# Swapping nanobody side chains against an HMA domain-containing protein

The starting design is a 118-residue nanobody that sits against two helices of its target and the stretch following the first. That target is an HMA domain-containing protein from a Flavobacteriales bacterium, possibly just one domain of it. Every structure and binding outcome here is computed, not measured.

Target: MFSRLFHKGVWIALVLCSTVPVAAQEGRHQVQAVVDGVRSPQHAHQAAVLIRQLPGVDMGRVDHNTRNLLLHLDPASPVTQAQLEQVIAPLGMSLRCYRRGPIDGTPFRHLDPRTCGQAPADR

Starting nanobody: EVQLVESGGGLVQPGGSLRLSCAASGYTFSDLALGWYRQAPGKGREFVAAILTNGMTLYADSVKGRFTISRDNSKNTVYLQMNSLRAEDTAVYYCAAIRNSPNPRLYWGQGTQVTVSS

The two are predicted to dock like this:
């Protein structure tokens, strides 16, 4: 795959690119989702307590009013959507509109629980 | 403040089994999430398994079906049962603990060597 790209002796540049650029960006990831089945602020707190125990999580919140879940985690964290759902299922909760990506300074926006994951059947 | 002491490492043949133990002190054990990480020579530390305060377990794909994490709250101890061991499982294994808090904090043990070799 790489043999065709380097007939001109630019090997040093590729090695440097593979080792340096990632270190400059802290490397944290964000997970955002809508949580169904949250009945109260205390119920949301129970979910947050479990979520914060997952490997590589350094912040985890569940908000009863916005029905949003937010995590900050190590990009190497093995946490998956299925594992998050397994963790909160005993509380009668489930996730929709799950997304995970790098934290890049983009302003935070809540997911809308009313429209997220719904097909526009009547439109 | 959270102190973790691993034991049970050693030399074992491929296909063999080994059980690691980690005793925790300095905090209410039932409020700790516990896990195992490993570091092979020349590599970074990688996640192996975790067990949460509610007993739920998580595994790295490379060990799923071969390794089992468990905890005994009456003994303040977490275990890693390692079956069907392979040469690539050779590493220093570290016990880890997470205090359940809004800003989780990770604590490490000293490590125990596991060597899988003919």
């Amino acid at each position: 795959m790489f043999s065709r790209l380097f007939h001109k002796g630019v090997w040093i540049a590729l090695v440097l690119c593979s080792t340096v650029p990632v270190a400059a960006q802290e490397g944290r990831h964000q997970v955002q989702a809508v949580v169904d089945g949250v009945r109260s602020p205390q119920h949301a707190h129970q979910a947050a307590v479990l979520i914060r125990q997952l490997p590589g999580v350094d912040m985890g919140r569940v908000d009863h009013n916005t029905r949003n879940l937010l995590l900050h985690l190590d990009p190497a964290s093995p946490v998956t959507q299925a594992q998050l759902e397994q963790v909160i299922a005993p509380l009668g909760m489930s996730l929709r509109c799950y997304r995970r990506g790098p934290i890049d300074g983009t302003p935070f926006r809540h997911l809308d629980p009313r429209t997220c994951g719904q097909a526009p059947a009547d439109r | 403040e959270v102190q973790l002491v691993e034991s049970g490492g050693g030399l074992v043949q491929p296909g063999g089994s080994l059980r690691l133990s980690c005793a925790a002190s300095g905090y209410t054990f039932s409020d700790l999430a516990l896990g195992w990480y490993r570091q092979a020579p020349g590599k970074g530390r990688e996640f192996v398994a975790a067990i949460l305060t509610n007993g739920m377990t998580l595994y790295a794909d490379s060990v799923k079906g071969r390794f089992t994490i468990s905890r005994d709250n009456s003994k303040n101890t977490v275990y890693l049962q390692m079956n069907s061991l392979r040469a690539e499982d050779t590493a220093v294994y570290y016990c880890a603990a997470i205090r359940n808090s809004p800003n989780p904090r990770l604590y490490w043990g000293q490590g125990t060597q596991v060597t899988v070799s003919s």

Numbering is sequential along each chain, with no antibody scheme. Binder A33, L52, T53 and N100 surround the target's helical Q53, with T53 hydrogen-bonding to it. Binder F47 rests on target loop residues P55 and P78, binder M56 on target Q86 and V87, and binder P104 on target R52 and D58.

Each mutant is built from the running best, initially this design, and compared with it. All swaps are in the binder.

## L to A at position 52, P to A at position 102

Binder L52 packs on target Q53, while binder P102 grazes target R52 and D58. What happens when both become alanine?

Prediction: The mutant ranks far lower, with no reliable pose. Lost leucine bulk or lost proline rigidity could be responsible.

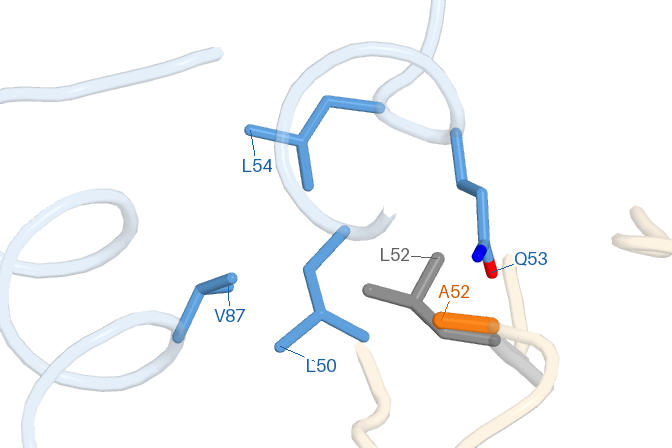
L to A at position 52, overlaid on the earlier pose near target L50, Q53, L54 and V87, with the old side chain gray, the new orange and target residues blue. The close-ups each come from a single predicted structure, whose polar contacts are dashed; the discussion ignores those that don't recur across predictions.

## M to S at position 56, S to Q at position 101

Binder M56 lies against target Q86 and V87, and binder S101 brushes target R52. How does shortening one and lengthening the other play out?

Prediction: The ranking holds about level, and neither swap is kept. Binder S56 has no steady contact, and Q101 still only brushes target R52. New contacts may compensate: binder L52 packs on target V87, binder L58 on target L54, and binder Y59 makes a backbone hydrogen bond to target Q83.

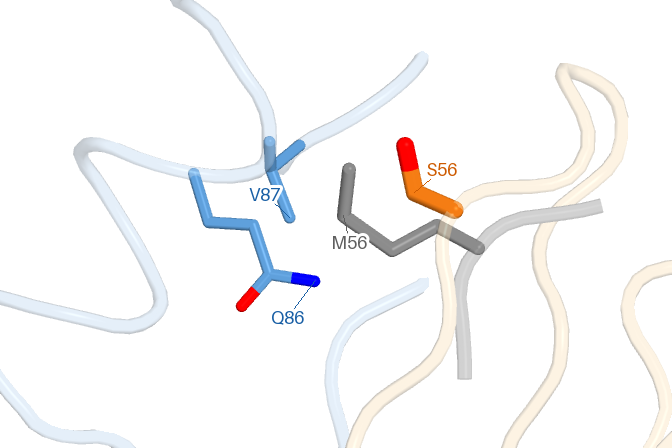
M to S at position 56, beside target Q86 and V87.

## L to N at position 58, P to A at position 102

Binder L58 lightly touches target L54, P55 and Q83, and binder P102 skims target R52 and D58. What do asparagine and alanine do here?

Prediction: Predicted affinity falls steeply, and no dependable pose emerges. Asparagine may suit its largely nonpolar neighbors poorly, but the proline swap clouds the cause.

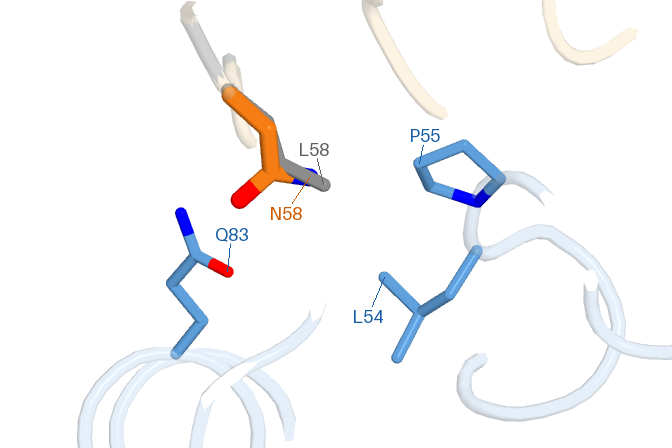
L to N at position 58, overlaid on the earlier pose near target L54, P55 and Q83.

## L to R at position 58

How does a long, positive side chain compare with binder L58 at the edge of target L54, P55 and Q83?

Prediction: It ranks much lower, without a trustworthy pose. This swap stands alone, so position 58 matters, perhaps because a charge is costly to bury there.

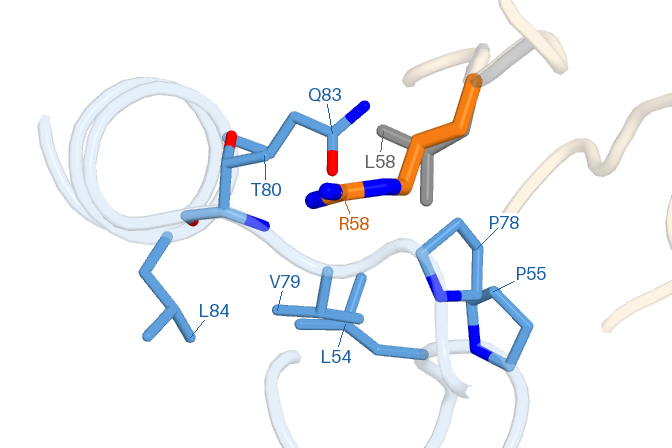
L to R at position 58, overlaid on the earlier pose near target L54, P55, P78 and Q83.

## L to A at position 58

Alanine keeps binder position 58 nonpolar but shortens its reach toward target L54, P55 and Q83. Does size matter?

Prediction: Predicted affinity drops sharply, and the pose is uncertain. Leucine's bulk seems to count for more than its light contacts suggest.

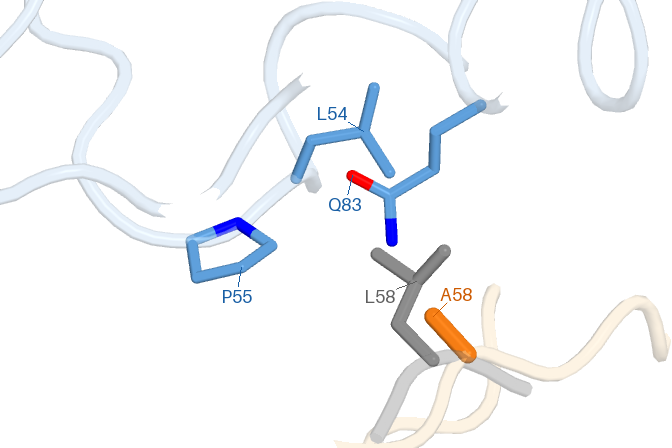
L to A at position 58, with target L54, P55 and Q83.

## L to V at position 52, T to I at position 53

Binder L52 and T53 both pack on target Q53, and T53 also hydrogen-bonds to it. What comes of two branched, nonpolar replacements?

Prediction: The pair ranks far lower. Both still pack on target Q53, and binder I53 keeps the backbone hydrogen bond while reaching target L50. The side-chain hydrogen bond disappears with threonine's hydroxyl, a plausible cost, though the shorter valine may contribute.

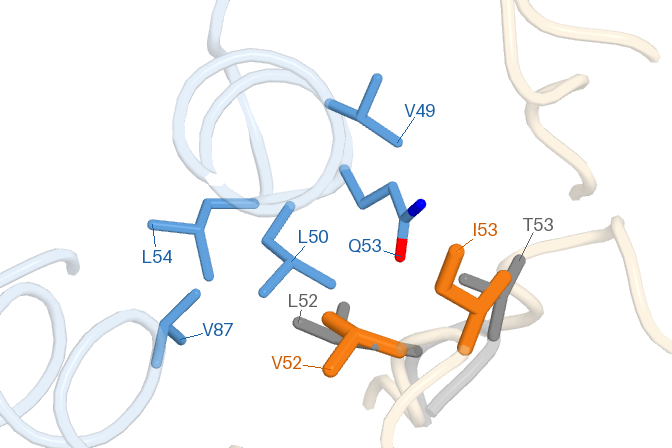
L to V at position 52 and T to I at position 53, near target L50, Q53 and V87.

## L to R at position 52, S to G at position 101

Binder L52 leans on target Q53, and binder S101 just reaches target R52. What do added charge and flexibility bring?

Prediction: A large fall in predicted affinity, and a different pose. Binder R52 now packs on target A89, and binder G101 makes a backbone hydrogen bond to target Q46. Arginine may not fit the leucine's place, or glycine may loosen CDR3.

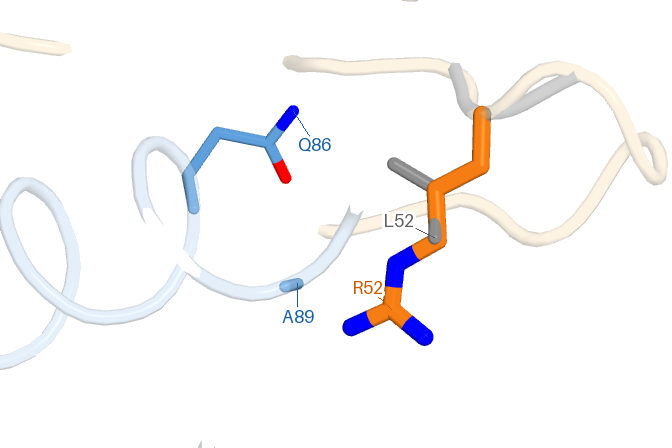
L to R at position 52, with the old binder overlaid on the new pose near target Q86 and A89.

## L to D at position 58

Where binder L58 skirts target L54, P55 and Q83, how does a short acid fare?

Prediction: The mutant ranks far lower and finds no convincing pose. Together, the replacements here suggest a need for both bulk and nonpolar character.

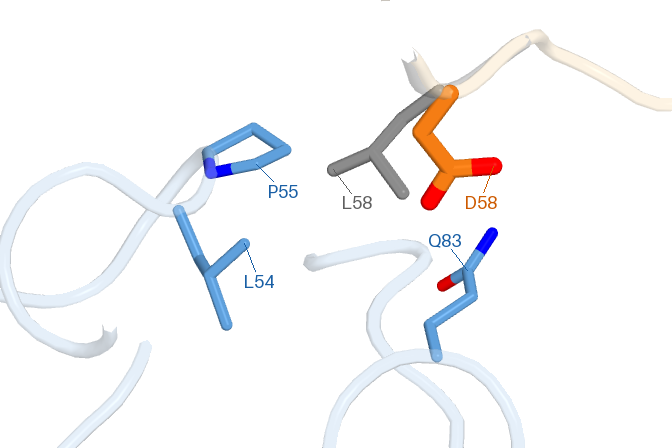
L to D at position 58, overlaid on the earlier pose near target L54, P55 and Q83.

## L to R at position 106

Binder L106, in CDR3, has no steady contact with the target. What does arginine change?

Prediction: Predicted affinity rises, making this the running best. Binder R106 forms a salt bridge with target D58, packs on target G56 and hydrogen-bonds to its backbone. Arginine's length and charge probably bring these partners within reach. Binder L52 also gains packing on target V87, and binder T57 a backbone hydrogen bond to target Q86.

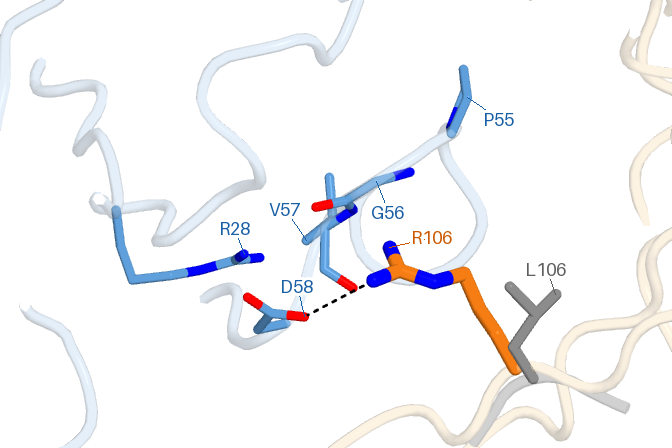
L to R at position 106, with target G56, V57 and D58.

## L to Y at position 52, S to Y at position 101

Binder L52 now packs on target Q53 and V87, while binder S101 grazes target R52. What is the effect of two aromatic rings?

Prediction: The mutant ranks far below the running best, with no reliable pose. Crowding by either tyrosine is possible, but no contacts confirm it.

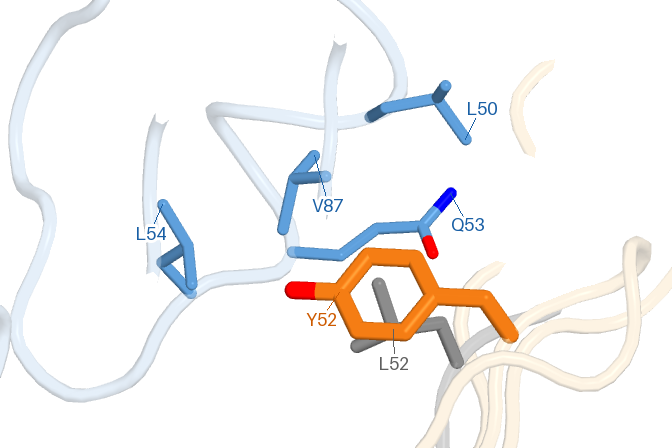
L to Y at position 52, near target L50, Q53, L54 and V87.

## A to V at position 50, P to D at position 102

Binder A50 makes no steady contact, and binder P102 skims target R52, D58, M59 and G60. How do valine and aspartate compare?

Prediction: This mutant ranks higher, and both swaps carry forward. Binder D102 forms a salt bridge with target R52, while binder V50 brushes target Q53 and P55. Binder R106 gains a hydrogen bond to target L54's backbone, and binder P104 leaves target D58. Charge pairing is an appealing explanation, but neither swap is tested alone.

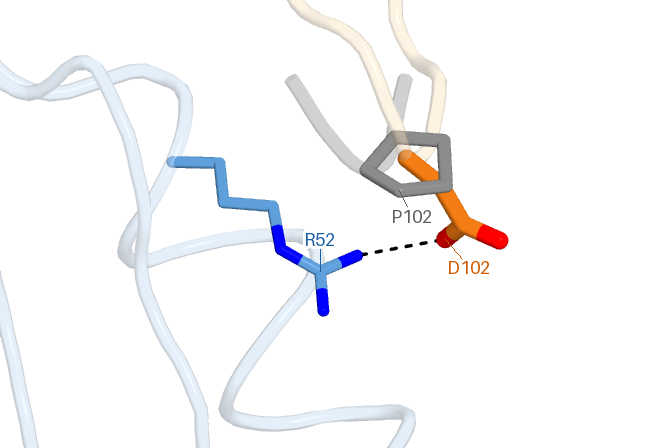
P to D at position 102, beside target R52.

## L to I at position 52, N to D at position 54

Binder L52 packs on target Q53, L54 and V87, and binder N54 on target L50. How do close chemical relatives perform?

Prediction: Predicted affinity falls, so both are set aside. Binder I52 keeps target Q53 and V87 but trades target L54 for L50. Binder D54 still meets target L50, placing a charge against a nonpolar side chain. Either change could be the cost.

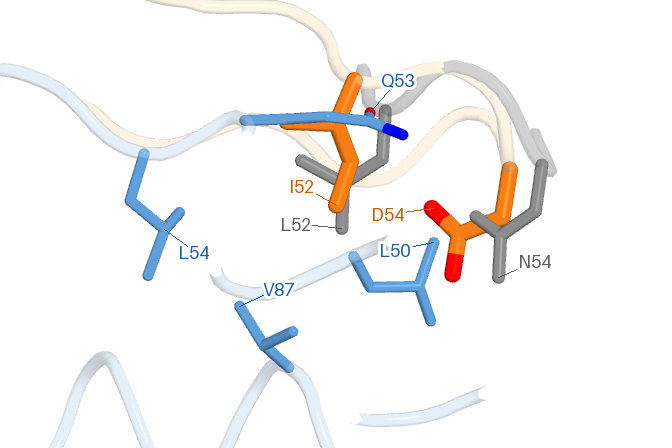
L to I at position 52 and N to D at position 54, among target L50, Q53, L54 and V87.

## P to R at position 104

Binder P104 rests on target R52, with the acidic target D58 nearby. What does arginine do in this spot?

Prediction: The ranking barely moves, and proline stays. Binder R104 only grazes target D58. Binder N103 picks up packing on target R52, but binder R106 loses hydrogen bonds to the backbone of target L54 and V57, so the changes may cancel.

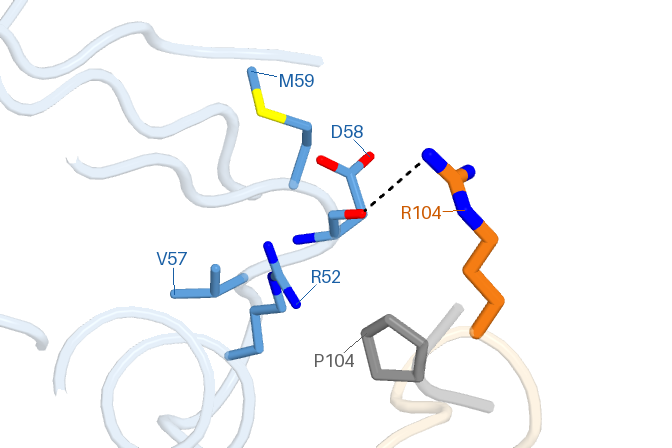
P to R at position 104, near target R52, V57, D58 and M59.

## D to S at position 31

Binder D31, in CDR1, has no steady target contact. Does removing its charge register?

Prediction: Predicted affinity is essentially unchanged, and the swap is not kept. Serine makes no steady contact either, which likely explains the indifference.

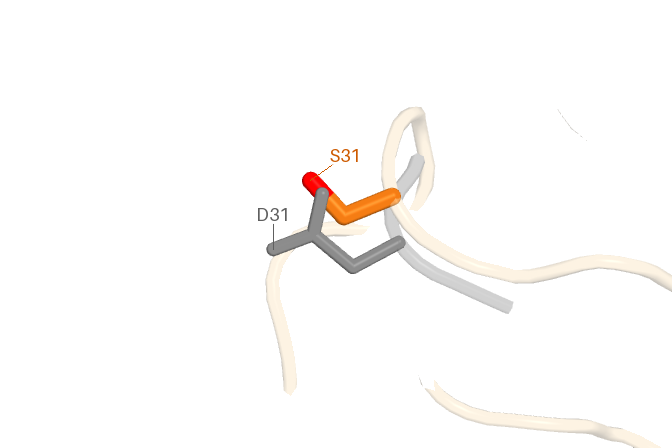
D to S at position 31, with no target residue close enough to draw.

## I to W at position 98

Binder I98 packs on target Q53. What happens with a much larger side chain?

Prediction: The mutant ranks higher and becomes the running best. Binder W98 packs on target Q53 and P55 and hydrogen-bonds to the Q53 backbone. Tryptophan's broad ring and NH donor seem well matched to this helix end.

Nearby, binder V50 settles on target P55, and binder N100 packs on target Q53 and hydrogen-bonds to target R52. Binder M56, P104 and R106 lose contacts with target Q86, R52 and L54, respectively.

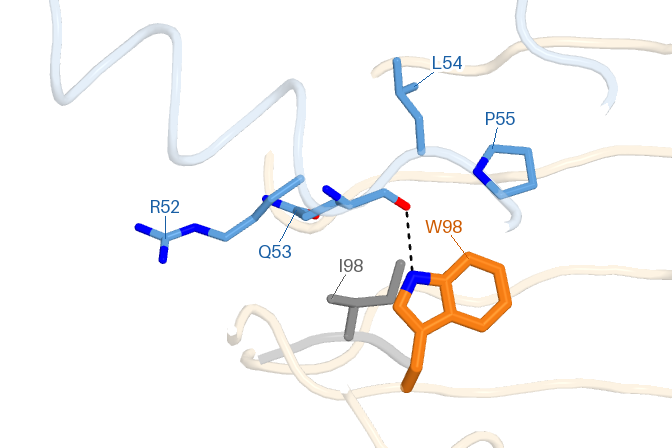
I to W at position 98, with target R52, Q53, L54 and P55.

## L to V at position 52, R to W at position 105

Binder L52 contacts target Q53 and L54, while binder R105 has no steady partner. How do valine and tryptophan fare?

Prediction: Predicted affinity falls a long way, and the pose shifts. Binder V52 retains only target Q53, and binder W105 finds no steady partner. Binder M56 regains target Q86, but binder W98, N100 and N103 lose contacts with target P55, Q53 and D58, respectively. Valine's shorter reach is a plausible cause, though not an isolated one.

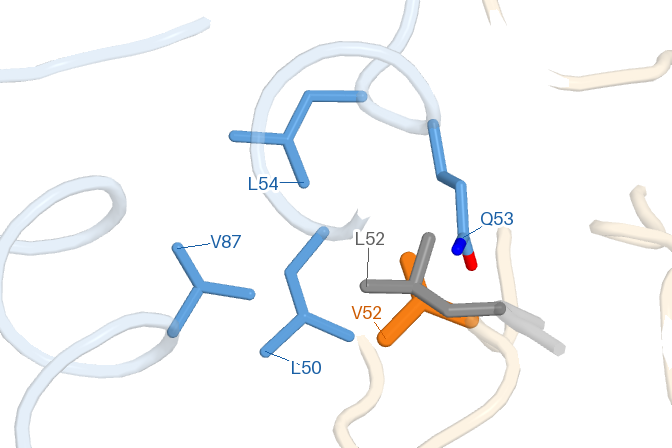
L to V at position 52, near target L50, Q53, L54 and V87.

## A to L at position 33

Binder A33 sits against target Q53. What does a longer nonpolar side chain do there?

Prediction: It ranks far lower, in a shifted pose. Binder L33 still touches target Q53, and binder M56 and P104 regain contacts. However, binder V50, L52 and W98 lose packing on target P55, L54 and Q53, respectively. The extra bulk probably wedges the surfaces apart.

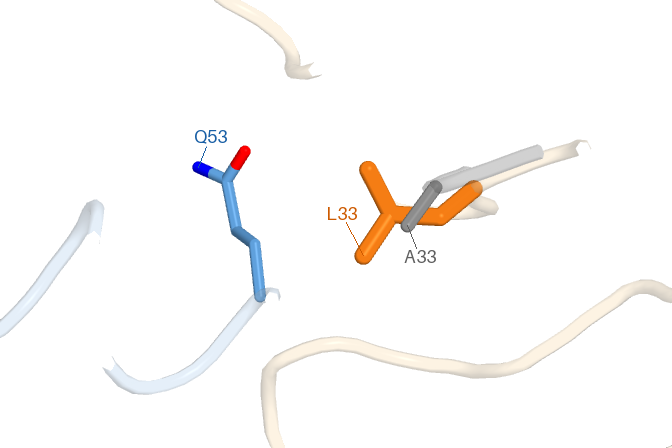
A to L at position 33, with the old binder overlaid on the new pose beside target Q53.

## The final design

The overall best carries A to V at position 50, I to W at position 98, P to D at position 102 and L to R at position 106. It ranks far higher than the start, with a confidently predicted interface.

Final nanobody: EVQLVESGGGLVQPGGSLRLSCAASGYTFSDLALGWYRQAPGKGREFVAVILTNGMTLYADSVKGRFTISRDNSKNTVYLQMNSLRAEDTAVYYCAAWRNSDNPRRYWGQGTQVTVSS

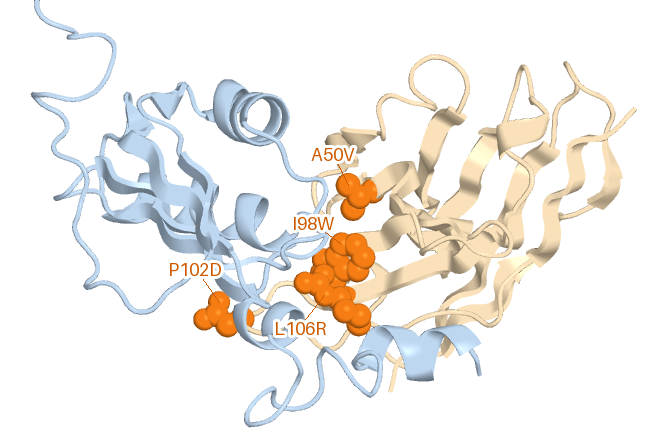
The final complex, with the target pale blue, the binder pale orange and the changed side chains as orange spheres.

## What this target wants

The predictions favor a close fit around target Q53: a small residue at binder position 33, a hydrogen-bonding threonine at 53, tryptophan at 98 and asparagine at 100. Leucine looks preferable at 52, although every replacement comes with a second swap.

Nonpolar packing supports that center. Binder F47, V50 and W98 cover target P55, while binder L58 lies along target Q83, Q86 and V87.

In CDR3, the models favor polar partners for the target's charges and backbone. Binder D102 pairs with target R52 and R61, and binder N103 bonds backbone to backbone with target D58. Arginine is favored at 106, where it ends up hydrogen-bonded to target V57's backbone, without its earlier salt bridge.

Binder positions 31, 56, 101 and 104 appear to tolerate some change. The predictions argue against added bulk at 33 and against small or charged residues at 58, however light that leucine's contacts first appear.